Scientist: The target is the UPF0342 protein GCM10007380_26370, from Bacillaceae.

Target sequence: MSVNIHDIAYSLQNALNEHPDLKNLQSLYAQILADPNAKPLFSEFQNFQMTMQQKMMQGAQISPEESTQAQALMAKVSQNPLISNLMQAEQRMNLVIQDLNKIIMKPLEDLYSSLNR

Starting minibinder sequence: SPLSPEELEGVRLQIMFLNYYARRLKIMIGRESIRPGREELVRKLTRAYERVEDEIERLERIEEEAERQ

Modelled complex:
Amino acid sequence: MSVNIHDIAYSLQNALNEHPDLKNLQSLYAQILADPNAKPLFSEFQNFQMTMQQKMMQGAQISPEESTQAQALMAKVSQNPLISNLMQAEQRMNLVIQDLNKIIMKPLEDLYSSLNR
Amino acid sequence: SPLSPEELEGVRLQIMFLNYYARRLKIMIGRESIRPGREELVRKLTRAYERVEDEIERLERIEEEAERQ
């Protein structure tokens, strides 16, 4: 009987649920929602991103005024320790996911490389 | 022409914002691409992503030139 790769994938999912970077993300979200300074700033950041998303889906460009607002908001969020830590944790988790994708794709990439020799 | 330190910091902050936003757009594109009936939304998100990437490249050239001083 061949190995069931989906059972292995669910084991990977369990390991991801226990990954320190994911646990840190969950903890930081909870801390942000409980912090009277971080919560309104994080809401402002999310709202601005939603506004930009809607405008860009309608084909609008970021105006100079919106760029200035984004700079000011990014300065505030990067100086807030909870939100800055959240952004870093998201980046670390993204790198974990990227590394896993490389591992998963490696057999196909090796096959295609051998065909191009 | 040279940027002031404040202008260079503004460029760096805008690059940080746009990179974070670009990552979120990629996630949305991937999520919506597998849903039927979302083709117009996916096209709009993809165009938005391309515009953001173009702006990042433009700002990175400005940052790189300023850093050669």

Colleague: Every structure here is a prediction, and every effect on binding is computed from those models rather than measured.

Scientist: What does L25I do, in the binder's first helix?

Colleague: Predicted affinity is about the same. Neither leucine nor isoleucine keeps a steady contact with the target, so the change in branching has little to act on. Elsewhere, the binder's R51 gains a hydrogen bond to the backbone of target M56, with no evident benefit. The starting design remains the baseline.

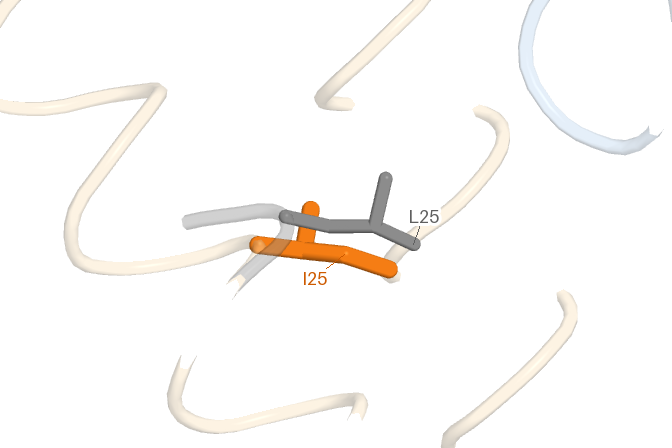
L25I, with the old side chain gray and the new one orange; target residues are blue in close-ups, but none is near enough to appear here. Only one of the repeated predictions is pictured each time, with dashes for its possible hydrogen bonds; the text goes by what most predictions agree on, which may be fewer bonds.

Scientist: And N19E, which adds a negative charge to that helix?

Colleague: It leaves predicted affinity essentially unchanged. Position 19 has no lasting contact with the target before or after. The binder's Y20 stops resting against target E90, and its R51 leaves target G59, at no apparent cost. The mutation is not kept.

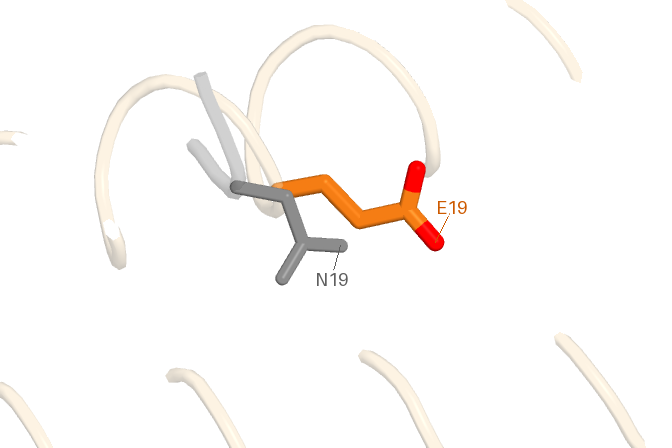
Close-up of N19E, with no target residue close enough to draw.

Scientist: What about removing a charge from the second helix with E64A?

Colleague: Again, there is no real change in predicted affinity. Neither glutamate nor alanine engages the target there, which probably explains the indifference. The baseline stays.

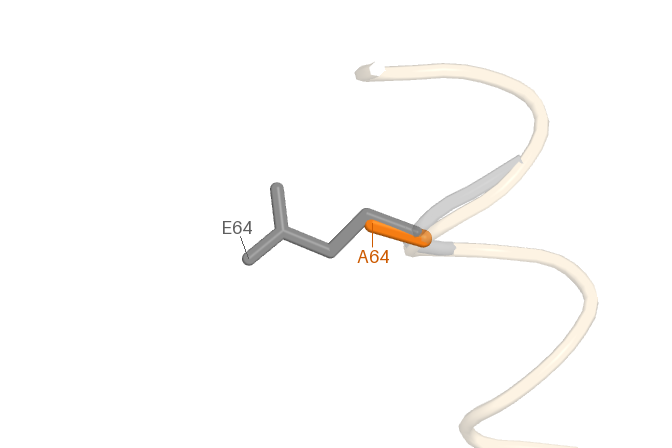
E64A, with the old binder laid onto the new pose and no target residue near enough to show.

Scientist: Back on the first helix, how does L13Q fare?

Colleague: Predicted affinity is lower. The binder's L13 lies against Q71, M74 and A75 on a target helix. With glutamine, the complex has no reliable predicted arrangement, so the new contacts are uncertain. A polar amide is plausibly a poor substitute for leucine beside methionine and alanine. L13 stays.

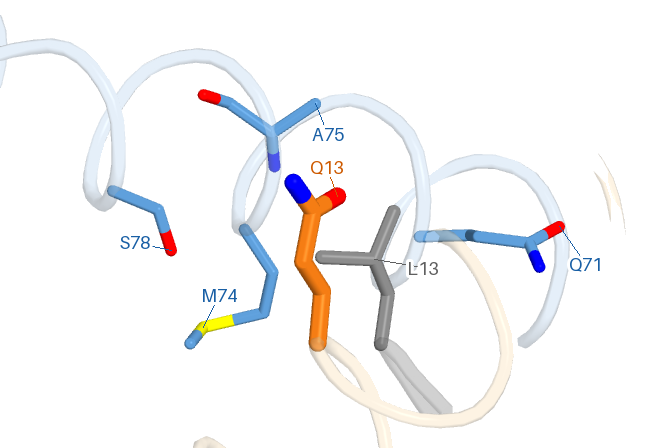
L13Q beside target Q71, M74, A75 and S78.

Scientist: What happens with F17M, one helical turn along?

Colleague: This design also has lower predicted affinity. The binder's F17 sits among target F45, F48, A70 and M74, a hydrophobic and partly aromatic patch. With methionine, the binder's placement is too uncertain to read contacts from. Methionine is hydrophobic too, so the ring's broad, rigid shape may be what matters. We retain F17.

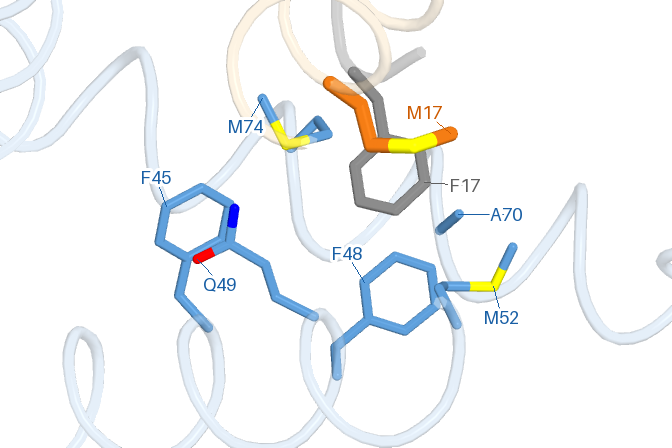
F17M among target F45, F48, Q49, M52, A70 and M74.

Scientist: Another turn along, what does Y21L give?

Colleague: Predicted affinity is much higher. The binder's Y21 touches target M52, Q53 and M56 and hydrogen-bonds to the backbone of Q53. Leucine gives up that bond and lies against Q49 and Q53. Its neighbors in the binder adjust: R24 now meets target Q49, L25 meets Q53, and Y20 leaves E90 to hydrogen-bond with Q46. My inference is that the smaller side chain lets this stretch of helix settle better against the target, which outweighs a lost hydrogen bond. Y21L becomes the baseline.

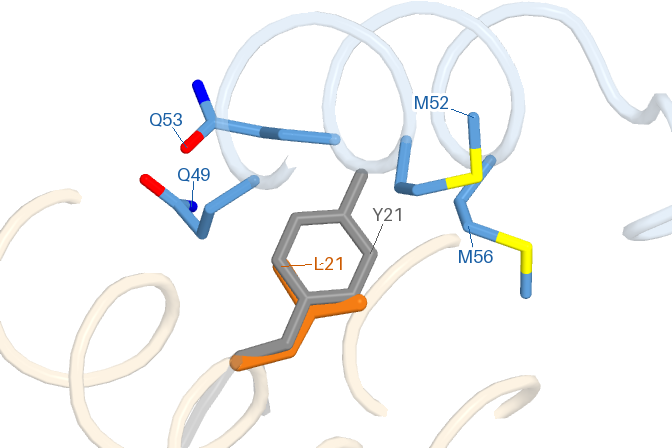
Y21L with target Q49, M52, Q53 and M56.

Scientist: On that baseline, what does A48L do in the second helix?

Colleague: It lowers predicted affinity. The binder's A48 already touches target M56 and M57, and leucine reaches the same methionines. Meanwhile the binder's V52 loses M56, and its R51 loses both its packing and its hydrogen bond with target G59. The extra bulk may prop the second helix away from the target, so the mutation is dropped.

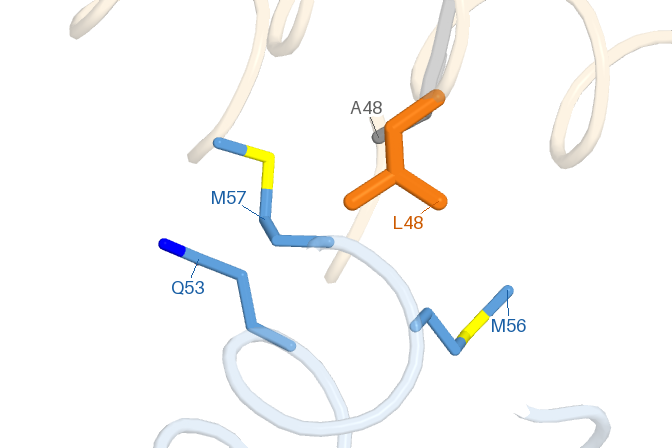
A48L next to target Q53, M56 and M57.

Scientist: Does A48I behave differently?

Colleague: No, predicted affinity is lower here too. Isoleucine also meets target M56 and M57. The binder picks up contacts from Q14 to target Q71 and from Y20 to E90, but loses Y20's hydrogen bond to Q46, R24's contact with Q49 and R51's bond to the G59 backbone. A hydrophobic surface evidently need not have room for a larger hydrophobic partner. The baseline keeps A48.

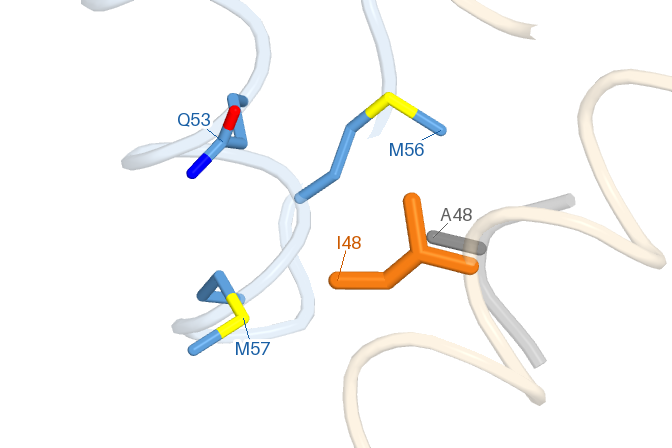
A48I next to target Q53, M56 and M57.

Scientist: What about V52T, a turn further along that helix?

Colleague: Predicted affinity holds about level. The binder's V52 rests on target M56, while threonine, similar in shape but carrying a hydroxyl, only grazes it. The binder's R51 also loses its hydrogen bonds to the backbone of target G59 and A60. These contacts seem to contribute little, and the baseline is unchanged.

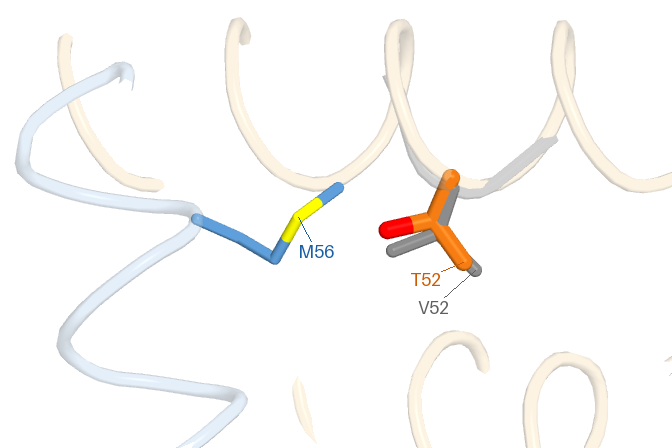
V52T beside target M56.

Scientist: How does L13A turn out?

Colleague: Predicted affinity falls a long way. Where the binder's leucine covers target Q71, M74 and A75, alanine reaches only Q71. Hydrogen bonds from binder Y20 to target Q46, and from R51 to the G59 and A60 backbone, also disappear. Taken with L13Q, this suggests that position 13 needs both nonpolar character and enough length to cover the patch. L13 is retained.

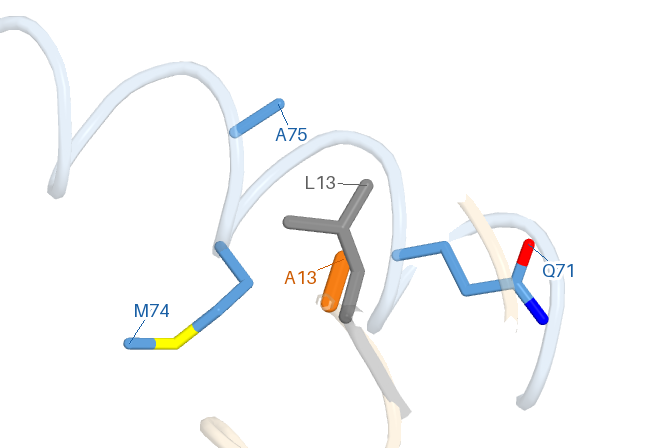
L13A facing target Q71, M74 and A75.

Scientist: And F17I?

Colleague: That design's predicted affinity is far lower. In this baseline, the binder's F17 contacts target F45, F48, Q49, M52, A70 and M74. Isoleucine keeps most of these but misses Q49 and M52. Binder L21 shifts from Q49 to M52, Y20 swaps its hydrogen bond from Q46 to E90, and R51 loses its bond to G59. Since methionine also loses ground, the site seems to favor a large aromatic ring over smaller aliphatic groups. F17 stays.

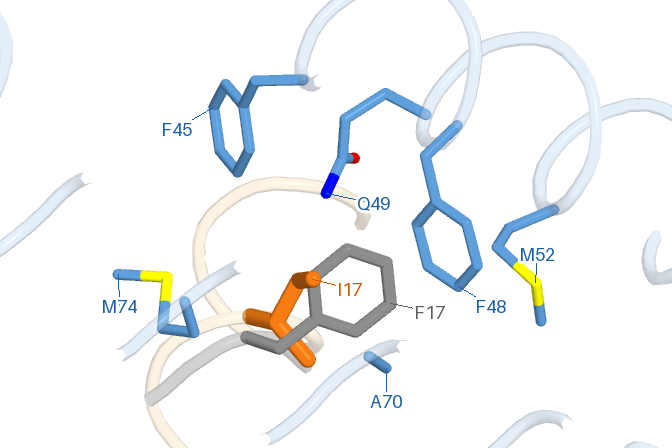
F17I among target F45, F48, Q49, M52, A70 and M74.

Scientist: What does R51M do on the second helix?

Colleague: It makes little difference to predicted affinity. The binder's arginine lies along target M56 and G59 and hydrogen-bonds to the backbone of G59 and A60. Methionine cannot donate such bonds, and instead touches M56 and Q61. Elsewhere, binder Q14 gains target Q71, R24 loses Q49, and Y20 again switches from Q46 to E90. The arginine's bonds look dispensable, but the mutation offers no advantage and is not carried forward.

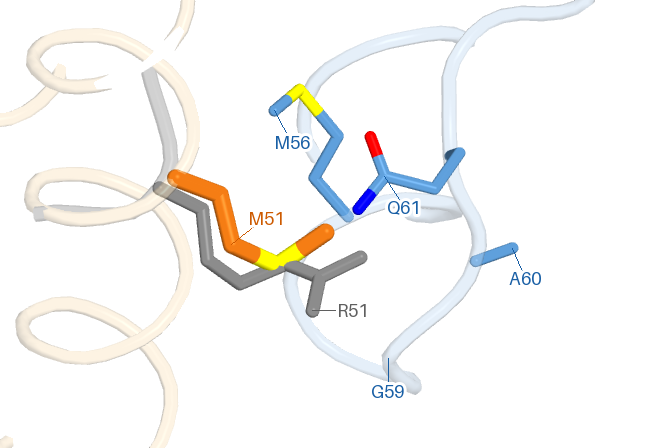
R51M with target M56, G59, A60 and Q61.

Scientist: What is the result of A48P?

Colleague: Lower predicted affinity. Proline touches target M56 and M57 as alanine does, but it lacks the backbone NH that a helix uses for hydrogen bonding, and its ring adds bulk. Either could disturb the fit. Changes reach the binder's first helix: F17 loses target F45, Y20 loses its bond to Q46 and R24 loses Q49, although Q14 gains Q71 and L21 gains a backbone hydrogen bond with Q49. We stay with alanine.

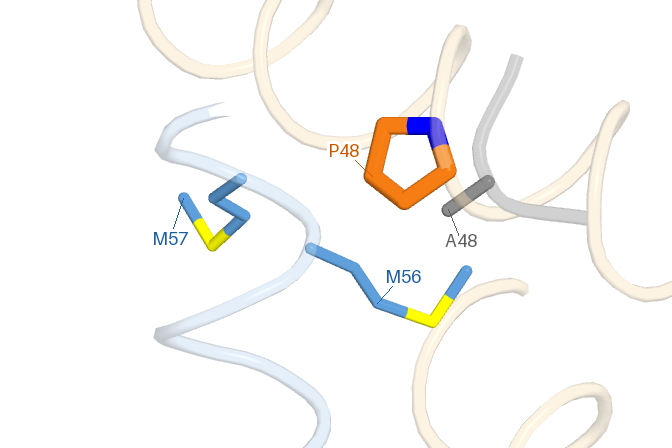
A48P against target M56 and M57.

Scientist: And removing that side chain altogether, with A48G?

Colleague: Predicted affinity is comparable to the baseline's. Glycine only brushes target M56 and M57. The binder's L21 gains M52, and its R51 loses the bonds to the G59 and A60 backbone. Leucine, isoleucine and proline all cost something while glycine does not, so smallness seems to matter more here than the methyl group's contacts. The baseline keeps A48.

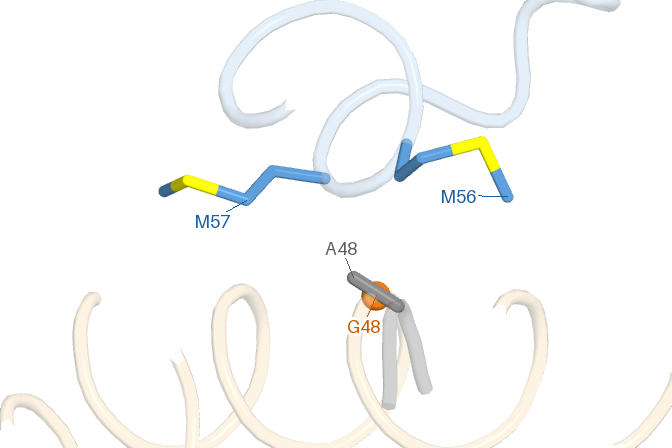
A48G against target M56 and M57.

Scientist: How does Q14L do, on the first helix?

Colleague: Predicted affinity is higher. The binder's Q14 rests against target S67, whereas leucine makes only glancing contact with S67, A70 and Q71. Binder F17 gains a backbone hydrogen bond with target Q49, and Y20 returns from Q46 to E90, while R24 loses Q49 and R51 loses its bond to G59. The contacts don't clearly explain the gain. Leucine may suit the edge of the hydrophobic patch, or help steady the binder's helix. Q14L/Y21L is now the baseline.

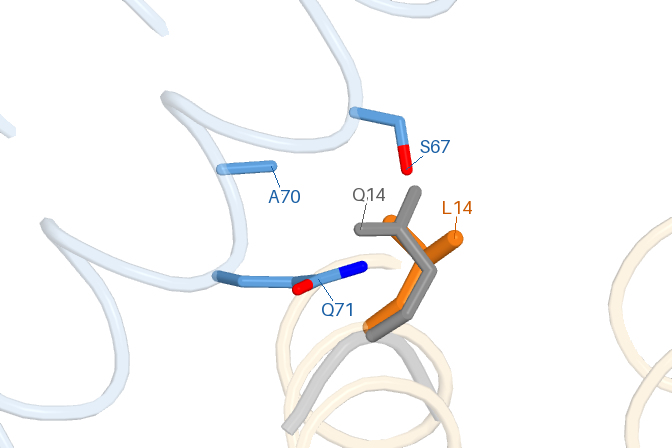
Q14L near target S67, A70 and Q71.

Scientist: What about L13V next door?

Colleague: Predicted affinity drops. Valine keeps the binder's contacts with target Q71 and M74 but, being shorter than leucine, misses A75. That fits the alanine result: being nonpolar is apparently not enough without the reach. L13 remains.

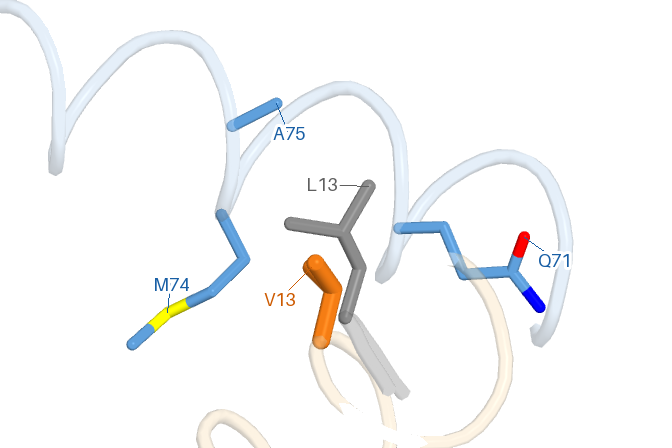
L13V facing target Q71, M74 and A75.

Scientist: And R24A, further along the same helix?

Colleague: The design comes out with lower predicted affinity. In this baseline, the binder's R24 hydrogen-bonds to target Q53. Alanine cannot, and only skims Q49 and Q53. The backbone hydrogen bonds of binder F17 and L21 with Q49 vanish too, as does L21's packing against it. The long polar side chain may help hold the helix against these glutamines, so R24 is kept.

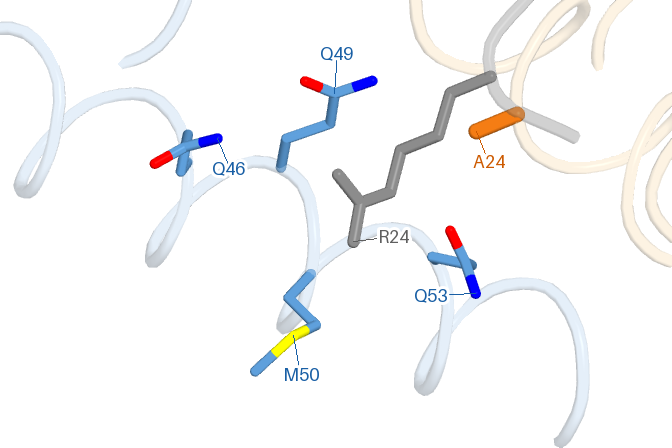
R24A with target Q46, Q49, M50 and Q53.

Scientist: Which design is best overall?

Colleague: The one carrying Q14L/Y21L. Its predicted affinity is much higher than the starting design's, and its interface is modelled with confidence.

Its sequence is: SPLSPEELEGVRLLIMFLNYLARRLKIMIGRESIRPGREELVRKLTRAYERVEDEIERLERIEEEAERQ

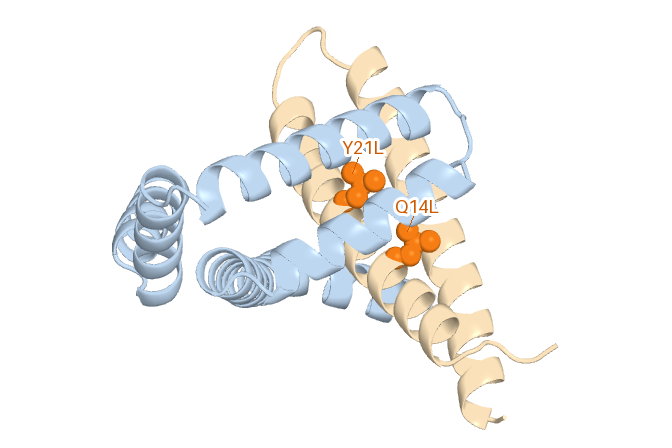
The final complex, with the target pale blue, the binder pale orange and the side chains that differ from the start as orange spheres.

Scientist: So what does this target want from a binder?

Colleague: The predictions favor a first helix with well-fitted hydrophobic side chains. Binder position 13 does best with leucine, long enough to span target Q71, M74 and A75. Position 17 favors phenylalanine, set among target F45, F48, M52, A70 and M74. At 21, leucine suits the surface around Q49, M52 and Q53 much better than tyrosine, and at 14 it beats glutamine for less clear reasons. Arginine at 24 supplies a polar link to Q53. Binder M16 against target M74, and Y20 against F45, Q49, M87 and E90, also belong to the interface, though neither is tested by mutation.

The second helix lies over target M56 and M57, where the predictions favor a small residue at binder position 48. Positions 51 and 52 tolerate the substitutions tried, as do 19, 25 and 64 in the starting design. The changes to avoid are shortening position 13 or making it polar, replacing the ring at 17 with an aliphatic chain, trimming 24 to alanine, and putting bulk or proline at 48.